# Side-chain swaps in a nanobody against a Streptomyces TnsA-like subunit

The target, a TnsA-like heteromeric transposase endonuclease subunit from Streptomyces: MDDLAVASTGFTAYSQQLDLGEQWPARWTTTWKVGRTSVVHAVRDLAEVDVSQCTPVRRFTWRTDQYHRPGLEYLVTTDRHHGFESFEEERLLLVTDFAAGLVEALSQPFRLRLRAGGRRVEHTPDYLLLTDSGPYLVDVRPADRIRSADALKFAATAEVALAAGWNYSVVTGWRRYALGTVDALSAERRDLPDVLGTQGQLIEAVAHEPMPFGDLVGQCRYPAIARAHASHLMWHRYMGVDLSGPYGDWSLVRLAERGRRWGRER

The starting binder, a 118-residue nanobody (VHH): QLQLVESGGGLVQAGGSLRLSCTASGSVYAMGWFRQGPGKEREFVASIIWQVGYTYYADSVKGRFTISRDNAKNTLYLQMNSLKSEDTAVYYCAAEAADSEDEFFDHWGKGTRVTVSS

The two are predicted to dock like this:
Amino acid sequence: MDDLAVASTGFTAYSQQLDLGEQWPARWTTTWKVGRTSVVHAVRDLAEVDVSQCTPVRRFTWRTDQYHRPGLEYLVTTDRHHGFESFEEERLLLVTDFAAGLVEALSQPFRLRLRAGGRRVEHTPDYLLLTDSGPYLVDVRPADRIRSADALKFAATAEVALAAGWNYSVVTGWRRYALGTVDALSAERRDLPDVLGTQGQLIEAVAHEPMPFGDLVGQCRYPAIARAHASHLMWHRYMGVDLSGPYGDWSLVRLAERGRRWGRER
Amino acid sequence: QLQLVESGGGLVQAGGSLRLSCTASGSVYAMGWFRQGPGKEREFVASIIWQVGYTYYADSVKGRFTISRDNAKNTLYLQMNSLKSEDTAVYYCAAEAADSEDEFFDHWGKGTRVTVSS
Repeated sequence: MDDLAVASTGFTAYSQQLDLGEQWPARWTTTWKVGRTSVVHAVRDLAEVDVSQCTPVRRFTWRTDQYHRPGLEYLVTTDRHHGFESFEEERLLLVTDFAAGLVEALSQPFRLRLRAGGRRVEHTPDYLLLTDSGPYLVDVRPADRIRSADALKFAATAEVALAAGWNYSVVTGWRRYALGTVDALSAERRDLPDVLGTQGQLIEAVAHEPMPFGDLVGQCRYPAIARAHASHLMWHRYMGVDLSGPYGDWSLVRLAERGRRWGRER
Repeated sequence: QLQLVESGGGLVQAGGSLRLSCTASGSVYAMGWFRQGPGKEREFVASIIWQVGYTYYADSVKGRFTISRDNAKNTLYLQMNSLKSEDTAVYYCAAEAADSEDEFFDHWGKGTRVTVSS
């Protein structure tokens, strides 16, 4: 996921405005929703939170803002729908579903509350992602929409993540071409019956040497069927393509590490 | 609506003690005490973050006043020791409701008068 996203780092300077003195992890609170009940934990106690029992702390709300488009996105990795409130959040969910190692995703995981400079500062992060490499706390905000008050909230959230041993990112966009490729492959991410053995043929072809996508699918008996199966195999990391360039028939397709085990698991 | 009911005010000699109580009718995130002396603006006295128990005190009362809560009774206390004449004020209980997204303290009691005589 980090290879696909563009992240902000400018907010880190705002940590100087935070009151990180004297027992701050006991003073800052996170409010979680467990069933119908709100439960408040101090930051120092975040290890005690069973995230699997938590639900989003607020309902997604309608707004008339053209950037606010609530909806649900299905994730293959979790076999469930997850909420979003913007195009950028929907894109994060899609990229997260493509990235290896996702175990769980919790939208709007908690409400952070703290004091800074005599003022209340509050923030609800967009997602808490549980992955094979640990929890990732994520905010999604276009760079031109990050104001100083937002930067303060992100700095505070980064300190919370650090105290909890979590990763934190403020995603401002996507690397050029990466999102377009992931989106194109996503059309075939669900289960795809393979009665003709086309997936095995594609794997065998690229195992010999990397080759252009158009040539790969074109050498199969049924090229249109082969396109769907190749996209499916690339979504599931049996095969890969360079995400730093445009995706199309000229894209070089290569065997991925998971693809090297294809025959042994069947 | 969240309602706050104070009690415990009264007349006391300088150096004496009083204990104020405030019962909340619903769930709170934080509760605290403010006071307003004659001809003065309302000022912060002490507060507590309800579920975690962390407390804050104004410098003028540190070491003399103790804020506490009883979760079972949903009741906030202020133990005021070593009272001075300048502590004479109407003391207000204040709270932030558990679900509030608004200002820091958005619910207020009617107040209870404390008079410290020399």

The site lies mostly on strands of the target. One part comprises Thr29 and the stretch from Ser38 to Ala42, together with helical Ala26 and Arg27. The other is rich in positive charge, with Arg111, Arg113, Arg115 and Arg120 alongside the acidic Glu122.

Numbering is sequential along each chain and follows no antibody scheme. Each mutant is built on and compared with the incumbent, the best design so far. Binding has not been measured; all structures and outcomes here are computed predictions.

## Mutant 1: Glu96Asp

Glu96, in the binder's CDR3 loop, forms salt bridges with target Arg113 and Arg120. What is the effect of Glu96Asp on binding?

Prediction: Negative. Asp96 keeps the bridge to Arg120 but loses Arg113. The charge is unchanged, so the likely cause is reach, aspartate being one methylene shorter. Glu96 stays.

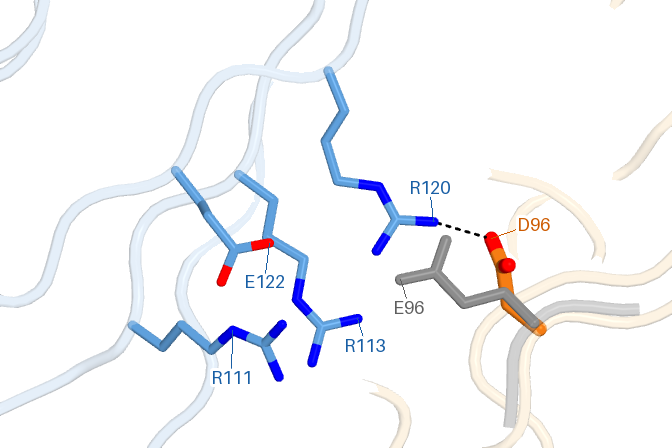
Glu96Asp, with the old side chain in gray, the new one in orange, and target Arg111, Arg113, Arg120 and Glu122 in blue. Each close-up shows one of several predicted models, with close polar atoms joined by dashes; a bond that most other predictions lack is treated as absent in the text.

## Mutant 2: Asp99Glu

Asp99, also in CDR3, only grazes target Arg111. If Asp99Glu is made, does binding suffer?

Prediction: No, it is expected to hold steady. Glu99 has no consistent partner on the target, so the extra length seems to offer nothing. The incumbent keeps Asp99.

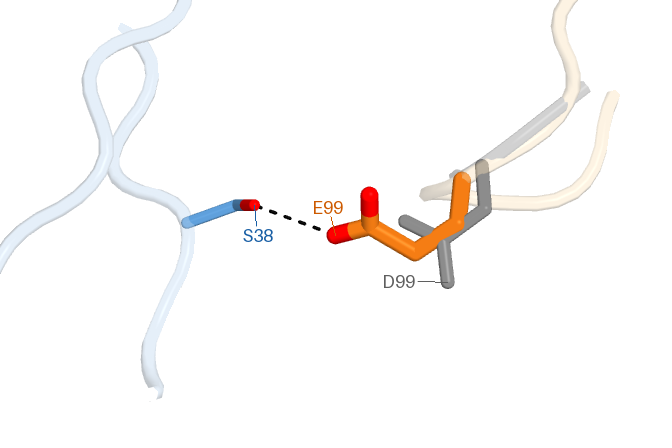
Asp99Glu, shown with target Ser38.

## Mutant 3: Tyr54Phe

Tyr54, in the binder's CDR2, rests against target Ala26 and Arg27. What binding outcome is expected for Tyr54Phe relative to the incumbent?

Prediction: Likely comparable. Phe54 lies against the same helical residues, which suggests that the ring supplies the contact and the hydroxyl adds little. The swap is not adopted.

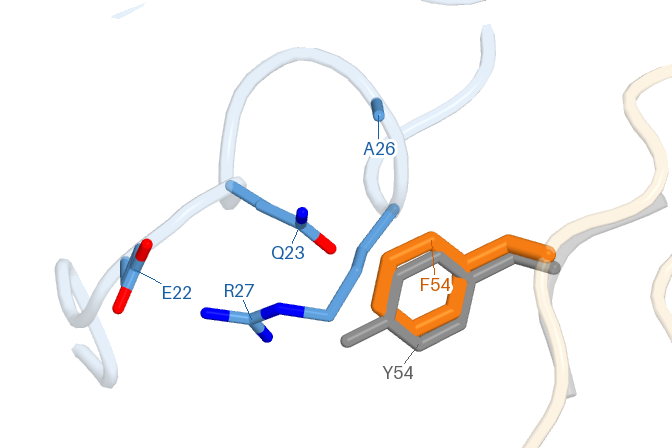
Tyr54Phe, shown with target Glu22, Gln23, Ala26 and Arg27.

## Mutant 4: Asp102Gly

Asp102 sits in an acidic stretch of CDR3 and makes no lasting contact with the target. What does Asp102Gly do to affinity?

Prediction: It raises the modelled affinity. Gly102 merely brushes target Arg111, Arg120 and Glu122, too lightly to explain the gain. Glycine may allow a more favorable loop shape, or removing the charge may ease repulsion from nearby acids. This mutant becomes the incumbent.

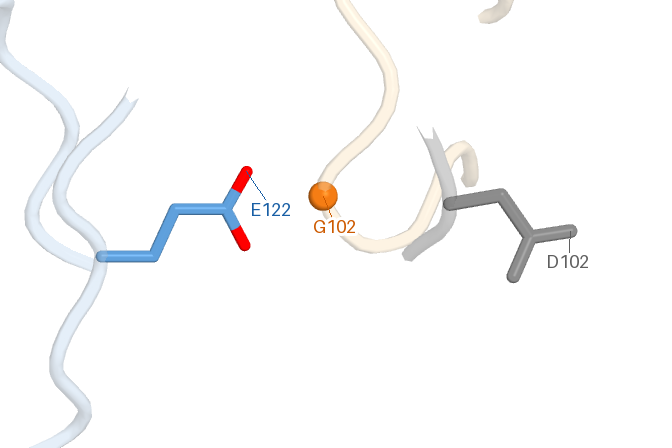
Asp102Gly, shown with target Glu122.

## Mutant 5: Ser100Asp

Ser100 in CDR3 makes a backbone hydrogen bond to target Arg111. Would you expect Ser100Asp to help the binder engage the target?

Prediction: No, it should hinder engagement. The backbone bond survives, so the contacts leave the loss unexplained. One possibility is that another carboxylate between the binder's Asp99 and Glu101 strains the loop through repulsion. Ser100 stays.

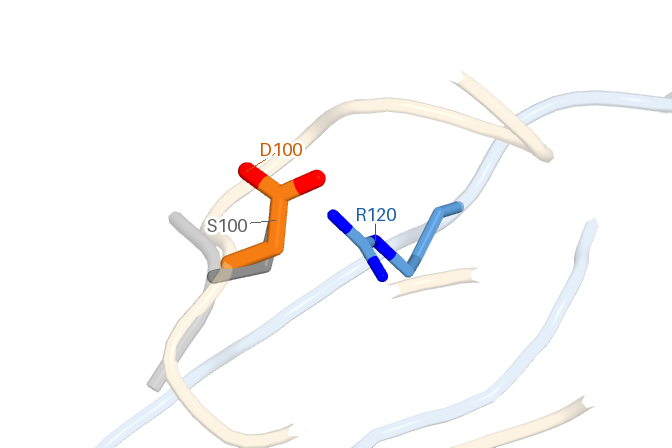
Ser100Asp, shown with target Arg120.

## Mutant 6: Tyr29Glu

Tyr29, in the binder's CDR1, hydrogen-bonds to target Thr29 and nestles against Thr29, Val40 and Arg113. Is binding lower or higher after Tyr29Glu?

Prediction: Far lower. The binder can no longer be placed on the target with confidence, so no new contacts can be assigned. Tyrosine spans both parts of the site, and a carboxylate probably cannot replace its broad ring, even with an arginine nearby. Tyr29 stays.

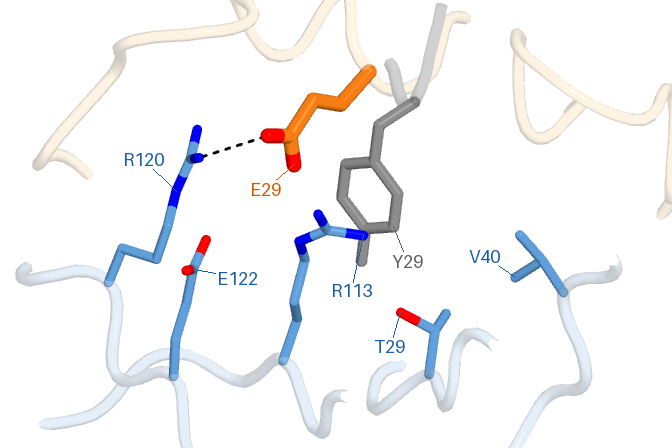
Tyr29Glu, shown with target Thr29, Val40, Arg113, Arg120 and Glu122.

## Mutant 7: Asp99Tyr

The incumbent's Asp99 still has only a glancing contact with target Arg111. How does Asp99Tyr affect binding?

Prediction: Negatively. Tyr99 leans on target Ser38, but binder Val52 in CDR2 loses its contacts with target Val40 and His41. Accommodating the bulky ring may shift the binder, costing more than the new contact returns. Asp99 stays.

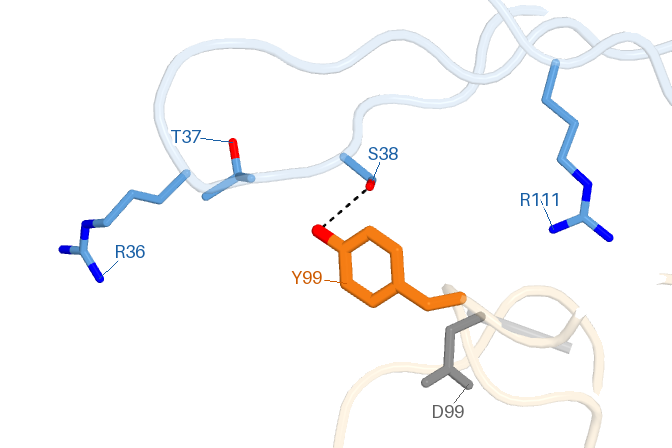
Asp99Tyr, shown with target Arg36, Thr37, Ser38 and Arg111.

## Mutant 8: Phe104Trp

Phe104, late in CDR3, lies against target Arg115 and Arg120. Would binding suffer with Phe104Trp?

Prediction: No, it should stay about the same. Trp104 keeps both partners and adds target Arg119, while binder Tyr56 gains a contact with Arg115. More aromatic surface against these arginines apparently brings no net benefit. The incumbent is unchanged.

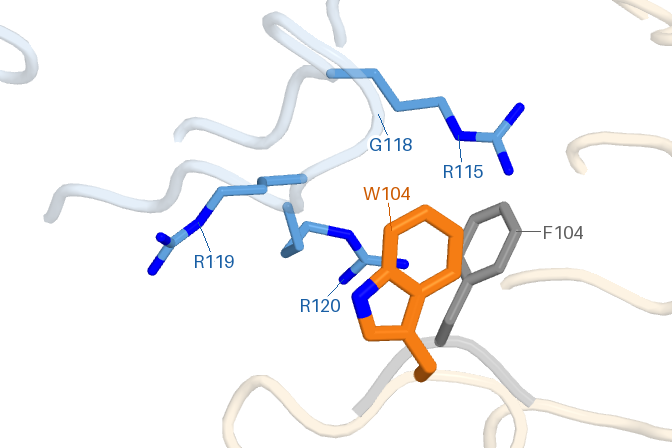
Phe104Trp, shown with target Arg115, Gly118, Arg119 and Arg120.

## Mutant 9: Ala98Val

In the incumbent, Ala98 of CDR3 makes only faint contact with target Arg111 and Arg113. How is binding expected to compare after Ala98Val?

Prediction: Likely improved. Val98 fits against target Ser38 and makes a backbone hydrogen bond to Arg113, as Ala98 does in the starting design. Binder Val52 loses its contact with target Val40. The branched side chain plausibly fills a small space and favors an extended backbone suited to pairing with a strand. Val98 is carried forward with Gly102.

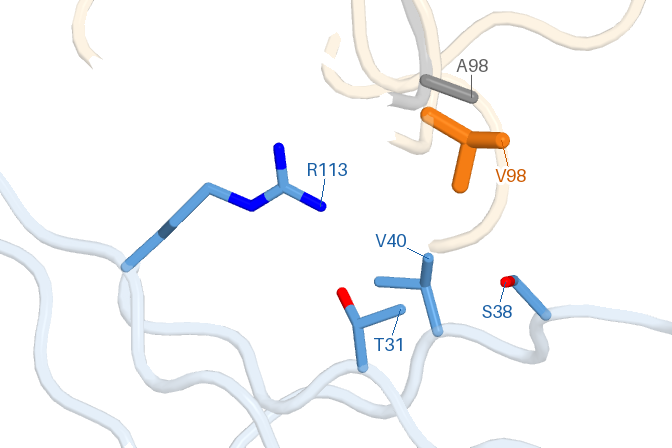
Ala98Val, shown with target Thr31, Ser38, Val40 and Arg113.

## Mutant 10: Phe104Glu

The binder's Phe104 now rests on target Arg115, Arg119 and Arg120. What does Phe104Glu do to affinity?

Prediction: Computed affinity rises. Glu104 forms salt bridges with Arg115 and Arg120 while still lying against Arg120. Since a larger ring makes little difference here, this patch seems to reward opposite charge more than added surface. Glu104 joins Val98 and Gly102 in the incumbent.

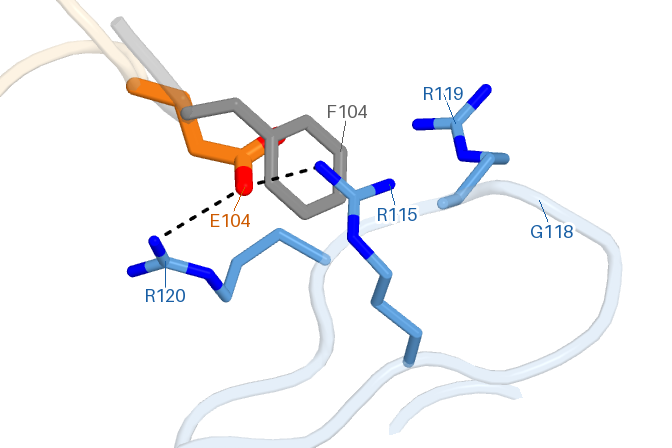
Phe104Glu, shown with target Arg115, Gly118, Arg119 and Arg120.

## Mutant 11: Ile49Glu

Ile49, at the start of CDR2, presses against target Thr29. Would you expect Ile49Glu to help engagement?

Prediction: No, it should hinder engagement severely. Glu49 only skims target Arg27 and Arg115. Binder Gln51 loses its hydrogen bond to the backbone of target Val40, and binder Tyr54 parts from target Ala26. The swap probably puts a charge without a good partner into a spot suited to nonpolar packing, unsettling the rest of CDR2. Ile49 stays.

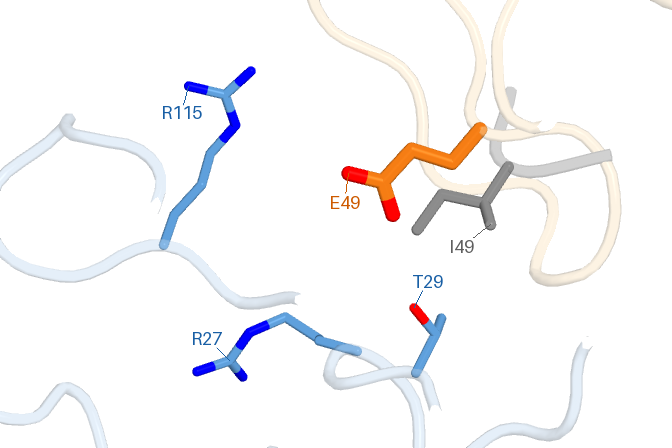
Ile49Glu, shown with target Arg27, Thr29 and Arg115.

## Mutant 12: Ser100Thr

The binder's Ser100 retains its backbone hydrogen bond to target Arg111. Is binding lower or higher after Ser100Thr?

Prediction: Neither; it is essentially the same. Thr100 makes the same bond. Taken with the aspartate result, this suggests that the position accepts small, uncharged side chains while the backbone does the work. The incumbent keeps Ser100.

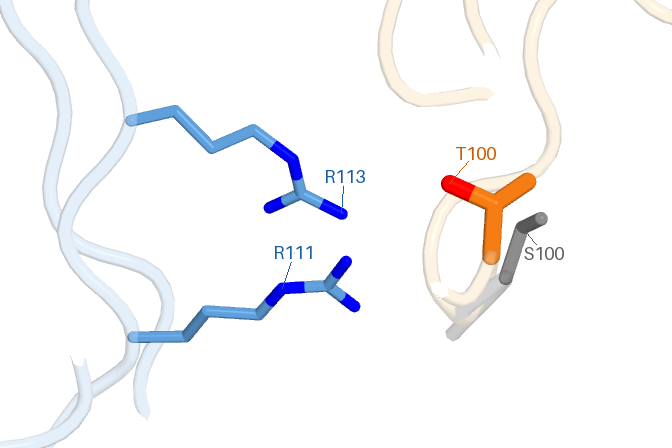
Ser100Thr, shown with target Arg111 and Arg113.

## Mutant 13: Tyr29Leu

The binder's Tyr29 still touches target Thr29, Val40 and Arg113, with a hydrogen bond to Thr29. Briefly, what is the effect of Tyr29Leu on binding?

Prediction: Strongly negative. No reliable arrangement of the complex emerges. Leucine has neither a flat ring nor a hydrogen-bonding side chain, so hydrophobicity alone appears insufficient here. The swap is dropped.

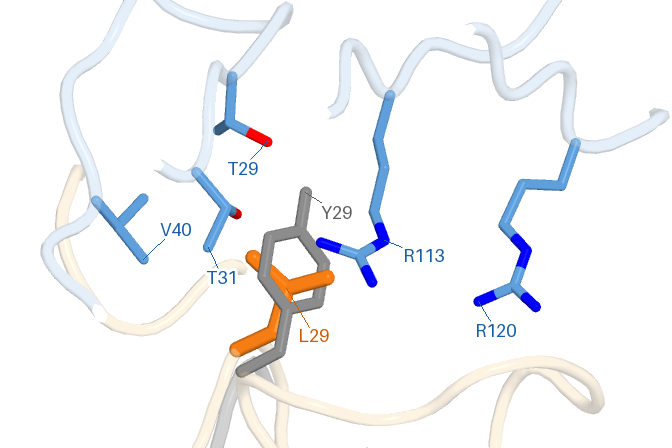
Tyr29Leu, shown with target Thr29, Thr31, Val40, Arg113 and Arg120.

## Mutant 14: Tyr29His

This swap puts a smaller, more polar ring where binder Tyr29 meets target Thr29, Val40 and Arg113. If Tyr29His is made, does binding suffer?

Prediction: Yes, binding is expected to suffer. His29 keeps the hydrogen bond to Thr29 and the contacts with Val40 and Arg113. However, it no longer packs against Thr29, and neither do binder Ile49 and Val52. Ile49 meets target Arg27 instead, and binder Gln51 loses its bond to the Val40 backbone. Histidine does less harm than leucine or glutamate, perhaps because its ring partly stands in for tyrosine's. Tyr29 stays.

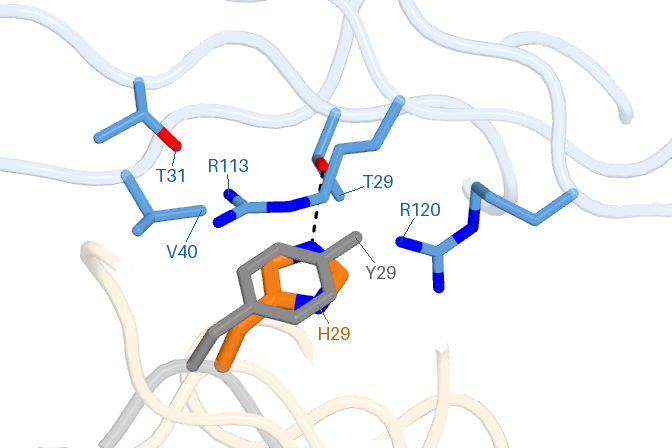
Tyr29His, shown with target Thr29, Thr31, Val40, Arg113 and Arg120.

## Mutant 15: Asp99Glu

In the present incumbent, Asp99 hydrogen-bonds to target Ser38. What binding outcome is expected for Asp99Glu in this setting?

Prediction: Likely comparable to the incumbent. Glu99 gives up the bond and only grazes target Ser38 and Arg111. That bond is apparently worth little, perhaps because water can replace it. Asp99 stays.

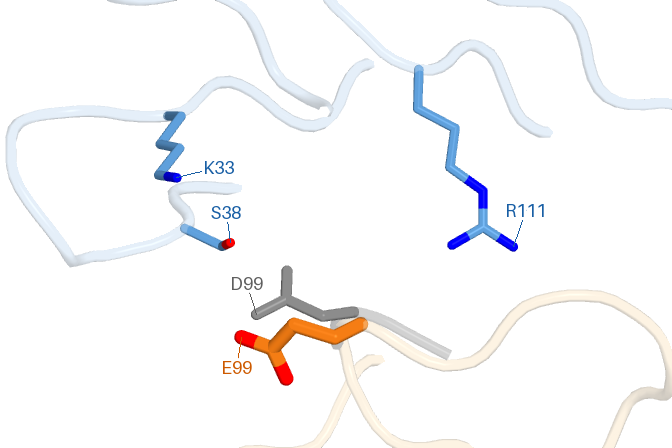
Asp99Glu, shown with target Lys33, Ser38 and Arg111.

## Mutant 16: Tyr29Gln

Here a flexible amide replaces binder Tyr29, which bonds to target Thr29 and lies against Thr29, Val40 and Arg113. Is binding lower or higher after Tyr29Gln?

Prediction: Much lower. Gln29 keeps the hydrogen bond to Thr29 but packs against Arg113 alone. CDR2 loses the same contacts as with histidine. New contacts from binder Ile49, Glu96 and Val98 to target Arg27, Arg113 and Val40, respectively, do not compensate. The hydrogen bond seems insufficient without a ring. Tyr29 stays.

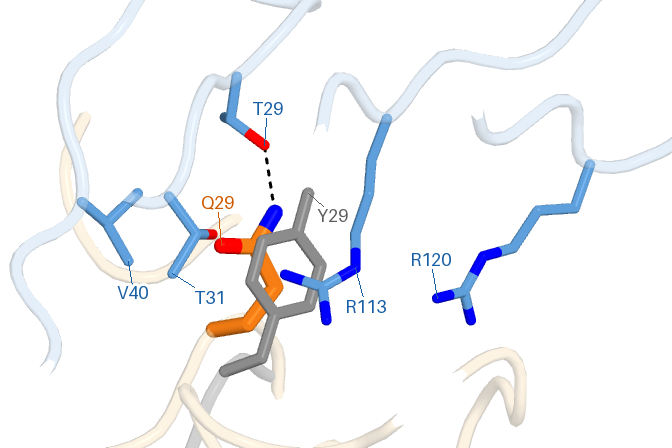
Tyr29Gln, shown with target Thr29, Thr31, Val40, Arg113 and Arg120.

## Ala98Val+Asp102Gly+Phe104Glu

The best design of the series carries these three swaps: QLQLVESGGGLVQAGGSLRLSCTASGSVYAMGWFRQGPGKEREFVASIIWQVGYTYYADSVKGRFTISRDNAKNTLYLQMNSLKSEDTAVYYCAAEAVDSEGEEFDHWGKGTRVTVSS

It is predicted to bind far better than the starting design, although confidence in its modelled interface is moderate.

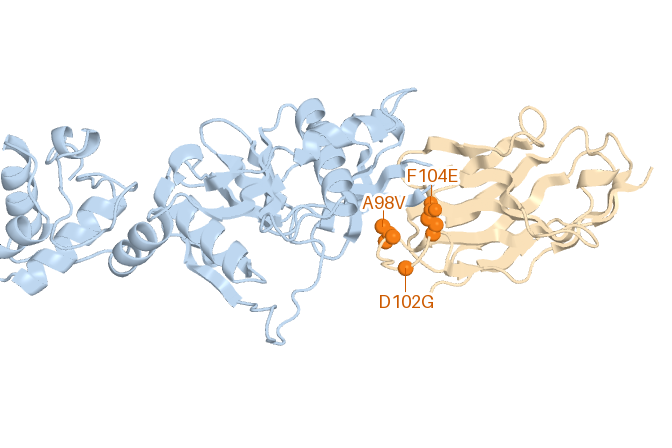
The whole final complex, with the target in pale blue, the binder in pale orange and Ala98Val+Asp102Gly+Phe104Glu marked by orange spheres.

## What this target wants from a binder

Around target Thr29 and Val40, the predictions favor aromatic and nonpolar packing. Binder position 29 does best with tyrosine, which combines a broad ring with a hydrogen bond, and position 49 strongly prefers isoleucine to glutamate. Binder Gln51 and Val52 add contacts, though neither is varied here, and either tyrosine or phenylalanine at 54 serves against the target helix.

At the target's arginines, the predictions favor acids that reach their partners: binder Glu96 pairs with Arg111, Arg113 and Arg120, despite the like charge of target Glu122 nearby, and binder Glu104 pairs with Arg115 and Arg120. Between these acids, CDR3 does best with valine at 98 and serine or threonine at 100, both positions making backbone hydrogen bonds, along with either acid at 99 and glycine at 102.

The changes to avoid, according to the predictions, are replacing binder Tyr29, shortening Glu96, putting a bulky ring at 99, and adding an acid at 49 or 100. Even on this arginine-rich site, added negative charge appears to help only where it can form salt bridges.